The target was the acyl carrier protein AcpXL from Neorickettsia.

Target sequence: MGATQEKLRKIVLEHTVKVSVMGALNLSDEKYDEIKLETDLSSELGIDSLDAAEIIMRVEEDHDLEEIPEDYARKANTVKHIYDYLLEHCTKPLDKLVDFTKKDVLFNKFLASVAVSFNCELANLEAVSSMSDLVSVLISASAK

Starting antibody Fv, with the heavy chain (HC) and light chain (LC) each numbered sequentially: VH: QVQLVQSGGGLVKPGGSLRLSCAASGFTFSKSRMSWIRQAPGKGLEWVSDINSDGSTTEYADFVKGRLTISRDNVKNSMYLHMNSLRVEDTAVYYCARNGIFDEVWGQGTLVTVSA VL: EIVMTQSPGTLSLSPGETATLSCRASQMIRKALLAWYQQRRGQAPRLLIYGARFRATDTPDRFRGSGSGTDFILTISRLEPEDFAVYYCQYYSSGSKTFGQGTKLEIK

This is the structural model for those sequences.
Amino acid sequence: MGATQEKLRKIVLEHTVKVSVMGALNLSDEKYDEIKLETDLSSELGIDSLDAAEIIMRVEEDHDLEEIPEDYARKANTVKHIYDYLLEHCTKPLDKLVDFTKKDVLFNKFLASVAVSFNCELANLEAVSSMSDLVSVLISASAK
Amino acid sequence: QVQLVQSGGGLVKPGGSLRLSCAASGFTFSKSRMSWIRQAPGKGLEWVSDINSDGSTTEYADFVKGRLTISRDNVKNSMYLHMNSLRVEDTAVYYCARNGIFDEVWGQGTLVTVSA
Amino acid sequence: EIVMTQSPGTLSLSPGETATLSCRASQMIRKALLAWYQQRRGQAPRLLIYGARFRATDTPDRFRGSGSGTDFILTISRLEPEDFAVYYCQYYSSGSKTFGQGTKLEIK
Repeated sequence: MGATQEKLRKIVLEHTVKVSVMGALNLSDEKYDEIKLETDLSSELGIDSLDAAEIIMRVEEDHDLEEIPEDYARKANTVKHIYDYLLEHCTKPLDKLVDFTKKDVLFNKFLASVAVSFNCELANLEAVSSMSDLVSVLISASAK
Repeated sequence: QVQLVQSGGGLVKPGGSLRLSCAASGFTFSKSRMSWIRQAPGKGLEWVSDINSDGSTTEYADFVKGRLTISRDNVKNSMYLHMNSLRVEDTAVYYCARNGIFDEVWGQGTLVTVSA
Repeated sequence: EIVMTQSPGTLSLSPGETATLSCRASQMIRKALLAWYQQRRGQAPRLLIYGARFRATDTPDRFRGSGSGTDFILTISRLEPEDFAVYYCQYYSSGSKTFGQGTKLEIK
């Protein structure tokens, strides 16, 4: 995996873990920017045991994971703990993690995150229709 | 130390009223969801009601039929169960509980006896 | 309305043995919404297992939850004297909670 694809994978998984957490908690799209990797699930999002189980199972489902080991799940106090697990264990291809046919609010948040991370203009990413197109645009931008 | 201390129970005649209290200490009460659960003598657990952290959302078991009302006072760190039109079948130990991810906290229980 | 049915009603075992307690839902439920509680004689209940398989704080590792759909199991390995208590499963649905009727685990 090239340097551009590895950097993009980190951005994709940061996006998808946020989406999984929001989906499990039924949060509105406007909450996306309020959720950070350092966000503490208990003290900042106020989750109870029902919410914790829903989050873990939603993450497993959205990322095609086998059951996350209980020892790890019990220690996952922040969004980052879940993200780090995904970095190590998620093998789902990037083009299956982001749906380029849905140009909704969350998709646009994803593109904005990519633009910021790669120091490129969001307008240059808005026409991209697939993950492979995105990678190609980002590789070309880095070469210049 | 985390505690829930209950009060307000006792003996009451059918049709009567009581207010159960649950005083919290050792945690941030205003950020916690709270529950009432009851247990009739020699019987199992029965959920009564839930209240969210700011009191904007309450849920009740079907048997309540508007006779029991949950409320909270986040200034006094207290939750209440307002009991009206009490029936003999409402006789039970009533527990307050804080819902938590990894460590629920339960009060000691308060006996309510409804008897003619 | 979903009914949670526990079996057996009473289970008589000796310390060191393994207990298997069943909880059956009247229709399929999401396992994320299934919990187990322990109540020792004269005490308030405590949460043991949430999400069908996750141990709550201070729950010993001899307690294991499993199951999905309509059938859920609590397994208690290497029974200790303090484990002889009543166990309840609980299901959360549409903002309400339903307890099973309980299984009493008693010393043989």

All structures and binding outcomes here were computed, not measured.

## Mutant 1: HC I101F

The HC I101F substitution was predicted to be neutral, so the starting design remained the parent sequence. In CDR-H3, HC Ile101 had only grazed target Ser49, whereas the larger phenylalanine lay against target Ile47 and Asp48. Extra contact alone did not make a better design.

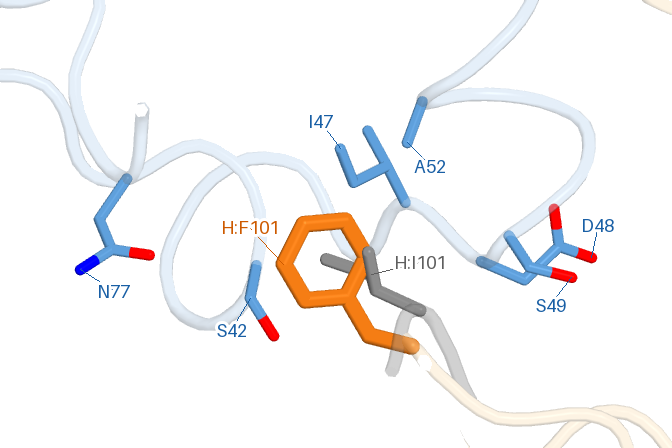
HC I101F is shown near target Ile47, Asp48 and Ser49, with the old side chain gray, the new one orange and target residues blue. Only one of the repeated predictions is pictured each time, with dashes for its possible hydrogen bonds; the discussion ignores those that don't recur across predictions.

## Mutant 2: LC L33K

The predicted effect of LC L33K was positive, and this mutant became the parent sequence. Both leucine and lysine at this CDR-L1 position made only marginal contact with target Leu50 and Glu54, but nearby LC Arg30 gained a salt bridge to target Glu61. A positive charge probably suited this acidic patch, although the lysine's own contacts did not explain the gain.

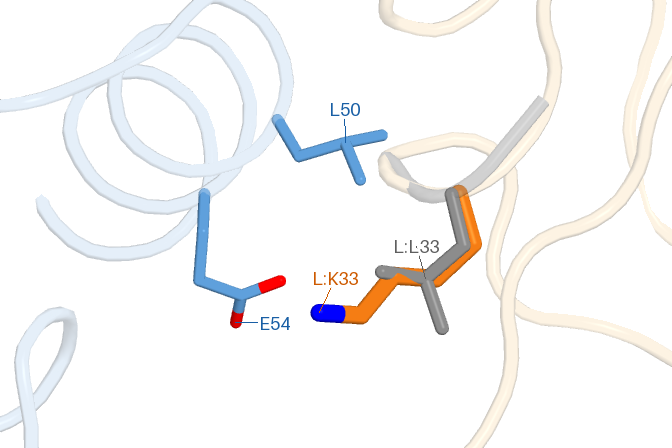
LC L33K is shown with target Leu50 and Glu54.

## Mutant 3: LC G51S

LC G51S was expected to hurt binding and was dropped. In CDR-L2, LC Gly51 sat just within reach of Ala53 and Met57 on a target helix. The mutant could not be placed reliably, so its contacts were unknown. Glycine fits tight spaces and allows unusual backbone angles, and either property may have mattered here.

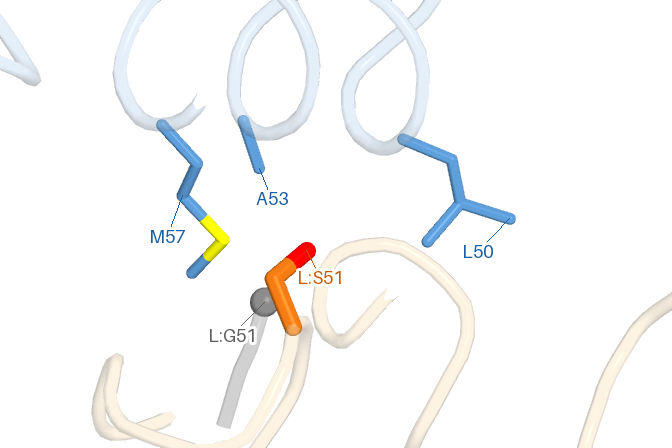
LC G51S is shown with target Leu50, Ala53 and Met57.

## Mutant 4: LC G51F

LC G51F was predicted to destabilize the complex severely, and glycine stayed. Again, no dependable binding geometry emerged. That phenylalanine cost more than serine suggested a shortage of room beside target Ala53 and Met57. A residue that makes little contact can still matter by letting its neighbours approach the target.

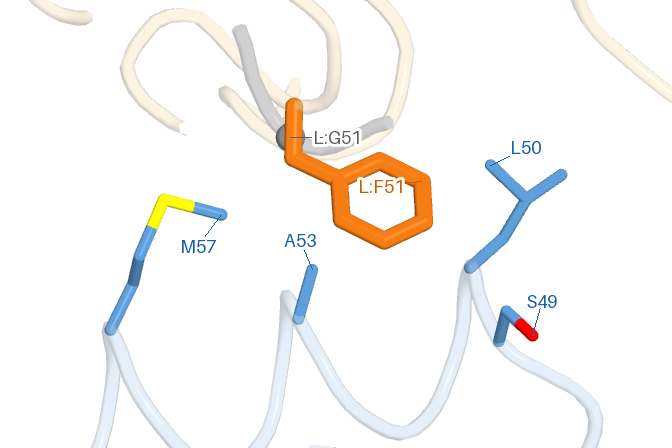
LC G51F is shown with target Ser49, Leu50, Ala53 and Met57.

## Mutant 5: LC A32V and LC Y92I

Together, LC A32V and LC Y92I had little predicted effect, and neither was kept. In CDR-L1, valine rested against target Ala53, Glu54 and Met57, just as alanine had. In CDR-L3, isoleucine lost the tyrosine's contact with target Leu50, and the bridge from LC Arg30 to target Glu61 also disappeared. Either those contacts were worth little or the valine made up for them.

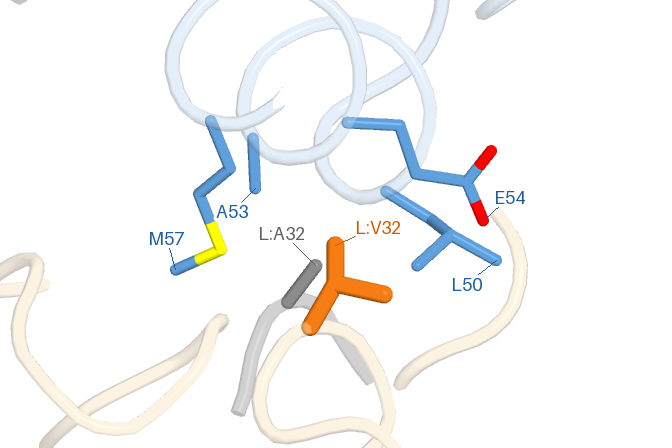
LC A32V is shown with target Ala53, Glu54 and Met57.

## Mutant 6: LC R30G

LC R30G was expected neither to help nor to hurt, leaving the parent sequence unchanged. The CDR-L1 arginine had formed salt bridges with target Glu54 and Glu61, while glycine made no lasting contact. Salt bridges can contribute little when pairing the charges barely repays the cost of shedding water and immobilizing a long side chain. This result also argued against the bridge to target Glu61 as the source of the LC L33K gain.

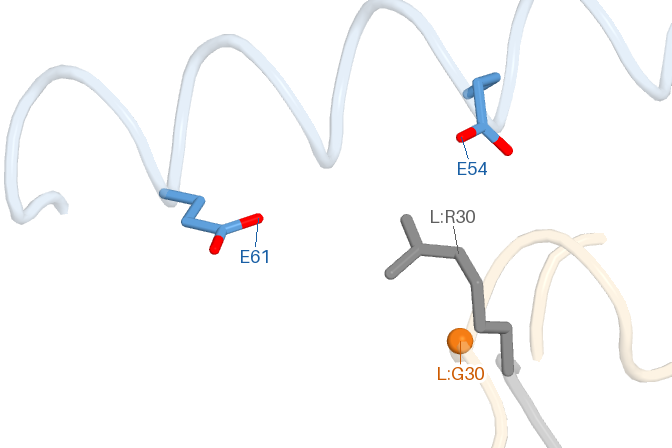
LC R30G is shown with target Glu54 and Glu61.

## Mutant 7: LC T57Q

Predicted binding was about the same with LC T57Q, which was not carried forward. Neither threonine nor the longer glutamine engaged the target consistently from this CDR-L2 position, so exchanging these polar residues probably left the interface undisturbed.

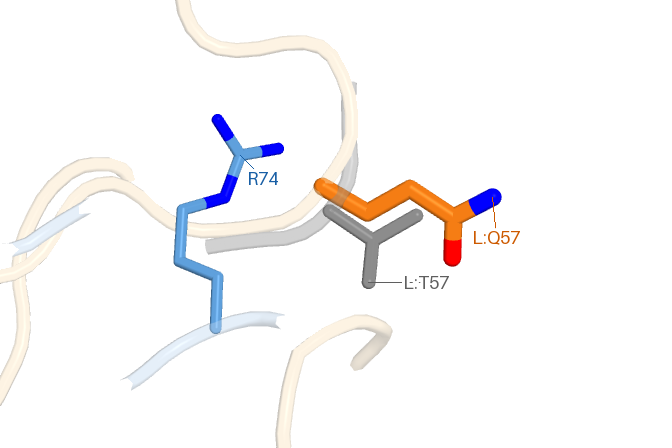
LC T57Q is shown with target Arg74.

## Mutant 8: LC R53F

The predicted effect of LC R53F was strongly negative, and it was rejected. LC Arg53 in CDR-L2 had formed salt bridges with target Glu60 and Glu67, lain along the latter, and hydrogen-bonded to the backbone of target Ile68. The mutant's placement was uncertain, but phenylalanine offers neither a charge nor a side-chain hydrogen-bond donor. This combination of interactions may explain why LC Arg53 appeared to matter so much more than LC Arg30.

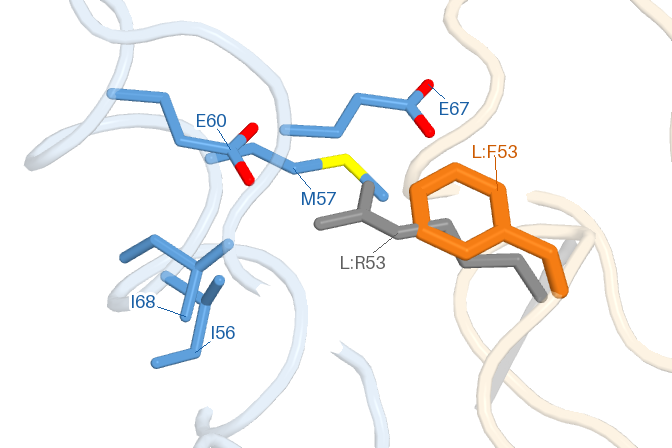
LC R53F is overlaid on the parent sequence's pose, with target Glu60, Glu67 and Ile68.

## Mutant 9: HC R33K and LC R53N

Combining HC R33K with LC R53N was expected to hurt greatly, so both arginines stayed. In the parent sequence, HC Arg33 of CDR-H1 paired with target Asp48, and LC Arg53 with target Glu60 and Glu67. The mutant gave no trustworthy model of the complex. Lysine preserves charge, whereas asparagine is short and neutral, which made the LC substitution the likelier cause, though the two effects could not be separated.

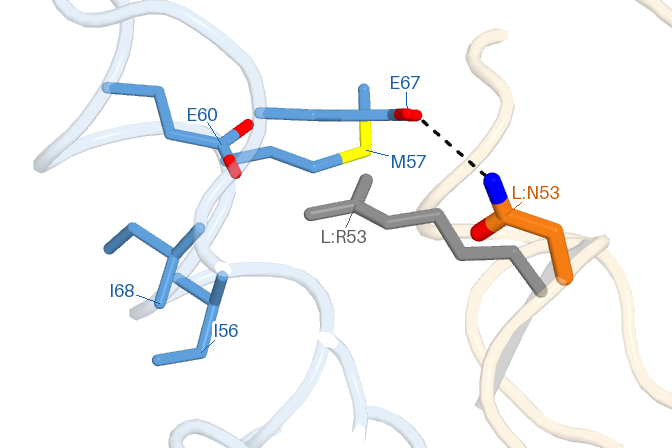
LC R53N is shown with target Glu60, Glu67 and Ile68.

## Mutant 10: LC A32F and LC R55W

LC A32F with LC R55W was predicted to destabilize the complex sharply, and both were discarded. LC Ala32 had nestled against target Ala53, Glu54 and Met57. LC Arg55 in CDR-L2 had made backbone hydrogen bonds to target Glu70 and Arg74 and a salt bridge to that glutamate, despite the nearby positive charge of target Arg74.

The new contacts could not be established. Phenylalanine may have crowded the target helix, the loss of charge with tryptophan may have been costly, or both.

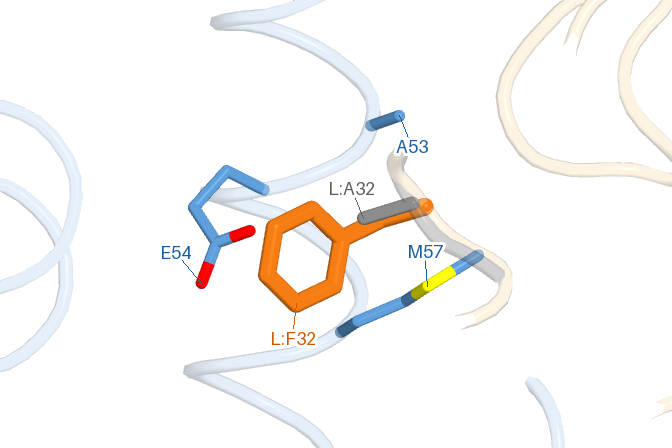
LC A32F is overlaid on the parent sequence's pose, with target Ala53, Glu54 and Met57.

## Mutant 11: LC F54A

LC F54A had a large negative predicted effect and was not kept. In the parent sequence, this CDR-L2 ring pressed against target Ala53, Ile56, Glu70 and Ala73, a mostly nonpolar patch. Without it, the antibody had no well-defined position on the target. Alanine's methyl group was probably too small to cover that surface.

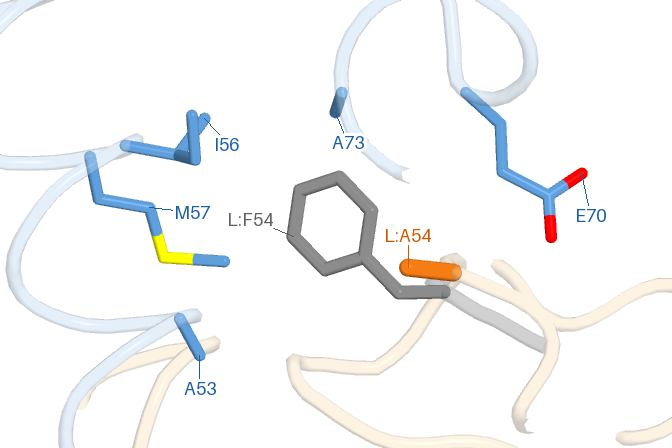
LC F54A is overlaid on the parent sequence's pose, with target Ala53, Ile56, Glu70 and Ala73.

## Mutant 12: HC N99H and HC I101F

HC N99H and HC I101F together were predicted to stabilize the complex, and both joined LC L33K in the parent sequence. Beforehand, HC Asn99 had rested on target Asp48, and HC Ile101 had by then settled against target Ile47 and Asp48. Afterwards, the histidine only brushed target Asp48, and the phenylalanine only brushed target Asp48 and Ser49.

These lighter CDR-H3 contacts did not explain the gain. HC I101F alone had been neutral in the starting design, but HC N99H was never tested alone, so the benefit could have come from the histidine or from the combination.

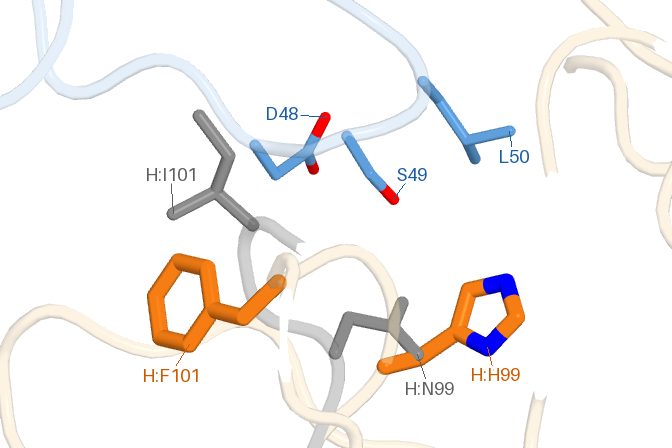
HC N99H and HC I101F are shown with target Asp48, Ser49 and Leu50, with the previous binder overlaid on the new pose.

## Mutant 13: LC R53D

LC R53D was expected to hurt binding badly and was rejected. It removed the arginine that engaged target Glu60, Glu67 and the Ile68 backbone, and no reliable arrangement replaced the old one. Aspartate is short and negatively charged, so it probably faced repulsion from the glutamates as well as losing those interactions.

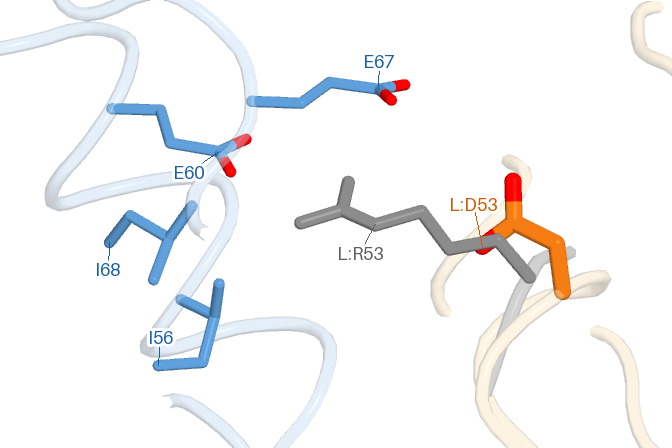
LC R53D is shown with target Glu60, Glu67 and Ile68.

## Mutant 14: HC R33N and LC R53H

For HC R33N with LC R53H, the predicted effect was strongly negative, and the parent sequence stood. HC Asn33 lost the salt bridge to target Asp48 and found no stable partner. LC His53 gave up the arginine's salt bridges and hydrogen bond, merely skimming target Met57, Glu67 and Glu70.

Elsewhere, HC Phe101 gained packing against target Ser49, but HC Gly100 lost its backbone hydrogen bond to that residue. Shorter, largely uncharged side chains apparently could not hold the acidic sites, though each substitution's share of the loss was unknown.

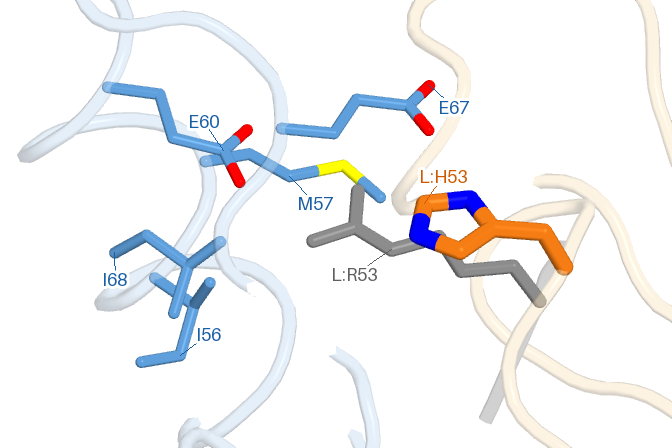
LC R53H is shown with target Met57, Glu60, Glu67 and Ile68.

## Mutant 15: HC G100N and LC R53W

The pairing of HC G100N and LC R53W was predicted to destabilize the complex greatly, and neither was retained. HC Gly100 in CDR-H3 had bonded backbone to backbone with target Ser49, a close approach that an added side chain might disturb. Tryptophan could not reproduce the salt bridges of LC Arg53. With the mutant's geometry unresolved, and other replacements of that arginine already very costly, the effect of HC G100N remained unclear.

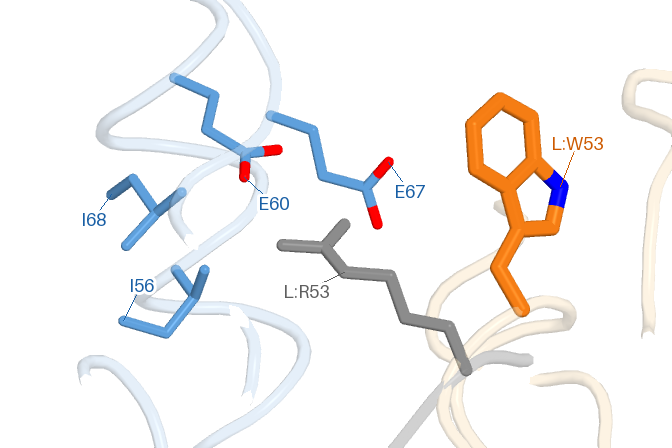
LC R53W is shown with target Glu60, Glu67 and Ile68.

## Mutant 16: HC F102N

HC F102N was expected to help and entered the parent sequence. The CDR-H3 phenylalanine had made only glancing contact with target Ser49, whereas asparagine hydrogen-bonded to the backbone of target Arg74. The gain plausibly came from trading an underused hydrophobic ring for an amide with a specific partner.

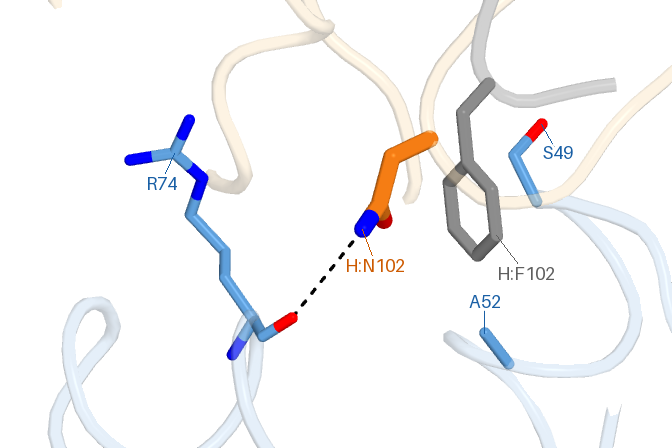
HC F102N is shown with target Ser49, Ala52 and Arg74.

## What the predictions favored

Mutant 16 was the best design overall, carrying LC L33K, HC N99H, HC I101F and HC F102N. Its predicted binding was far better than that of the starting design, and its interface was modelled with confidence.

Final sequence: VH: QVQLVQSGGGLVKPGGSLRLSCAASGFTFSKSRMSWIRQAPGKGLEWVSDINSDGSTTEYADFVKGRLTISRDNVKNSMYLHMNSLRVEDTAVYYCARHGFNDEVWGQGTLVTVSA VL: EIVMTQSPGTLSLSPGETATLSCRASQMIRKAKLAWYQQRRGQAPRLLIYGARFRATDTPDRFRGSGSGTDFILTISRLEPEDFAVYYCQYYSSGSKTFGQGTKLEIK

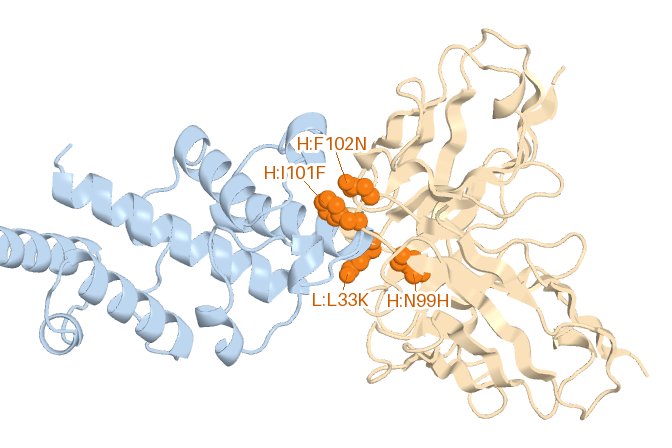
The final complex is shown with the target pale blue, the binder pale orange and the side chains that differ from the start as orange spheres.

The predictions most clearly favored keeping CDR-L2 as it began: arginine at LC 53 for target Glu60, Glu67 and the Ile68 backbone, a large hydrophobic ring at LC 54 for the patch around target Ile56, and glycine at LC 51. HC Arg33, HC Gly100 and LC Arg55 engaged target Asp48, Ser49 and Glu70, respectively, and seemed worth preserving, although each was changed only alongside another residue.

In CDR-L1, the predictions favored lysine at LC 33, which bridged to target Glu54 in the final model, and tolerated alanine or valine at LC 32. In CDR-H3, they favored a hydrogen-bonding amide at HC 102 and the pair HC His99 and HC Phe101. In the final model, that histidine lay against target Asp48, and the phenylalanine against target Ser42, Ile47 and Ala52.

The changes they disfavored were replacing LC Arg53, shrinking LC Phe54, adding a side chain at LC 51, and placing bulky aromatics at LC 32 and LC 55 together.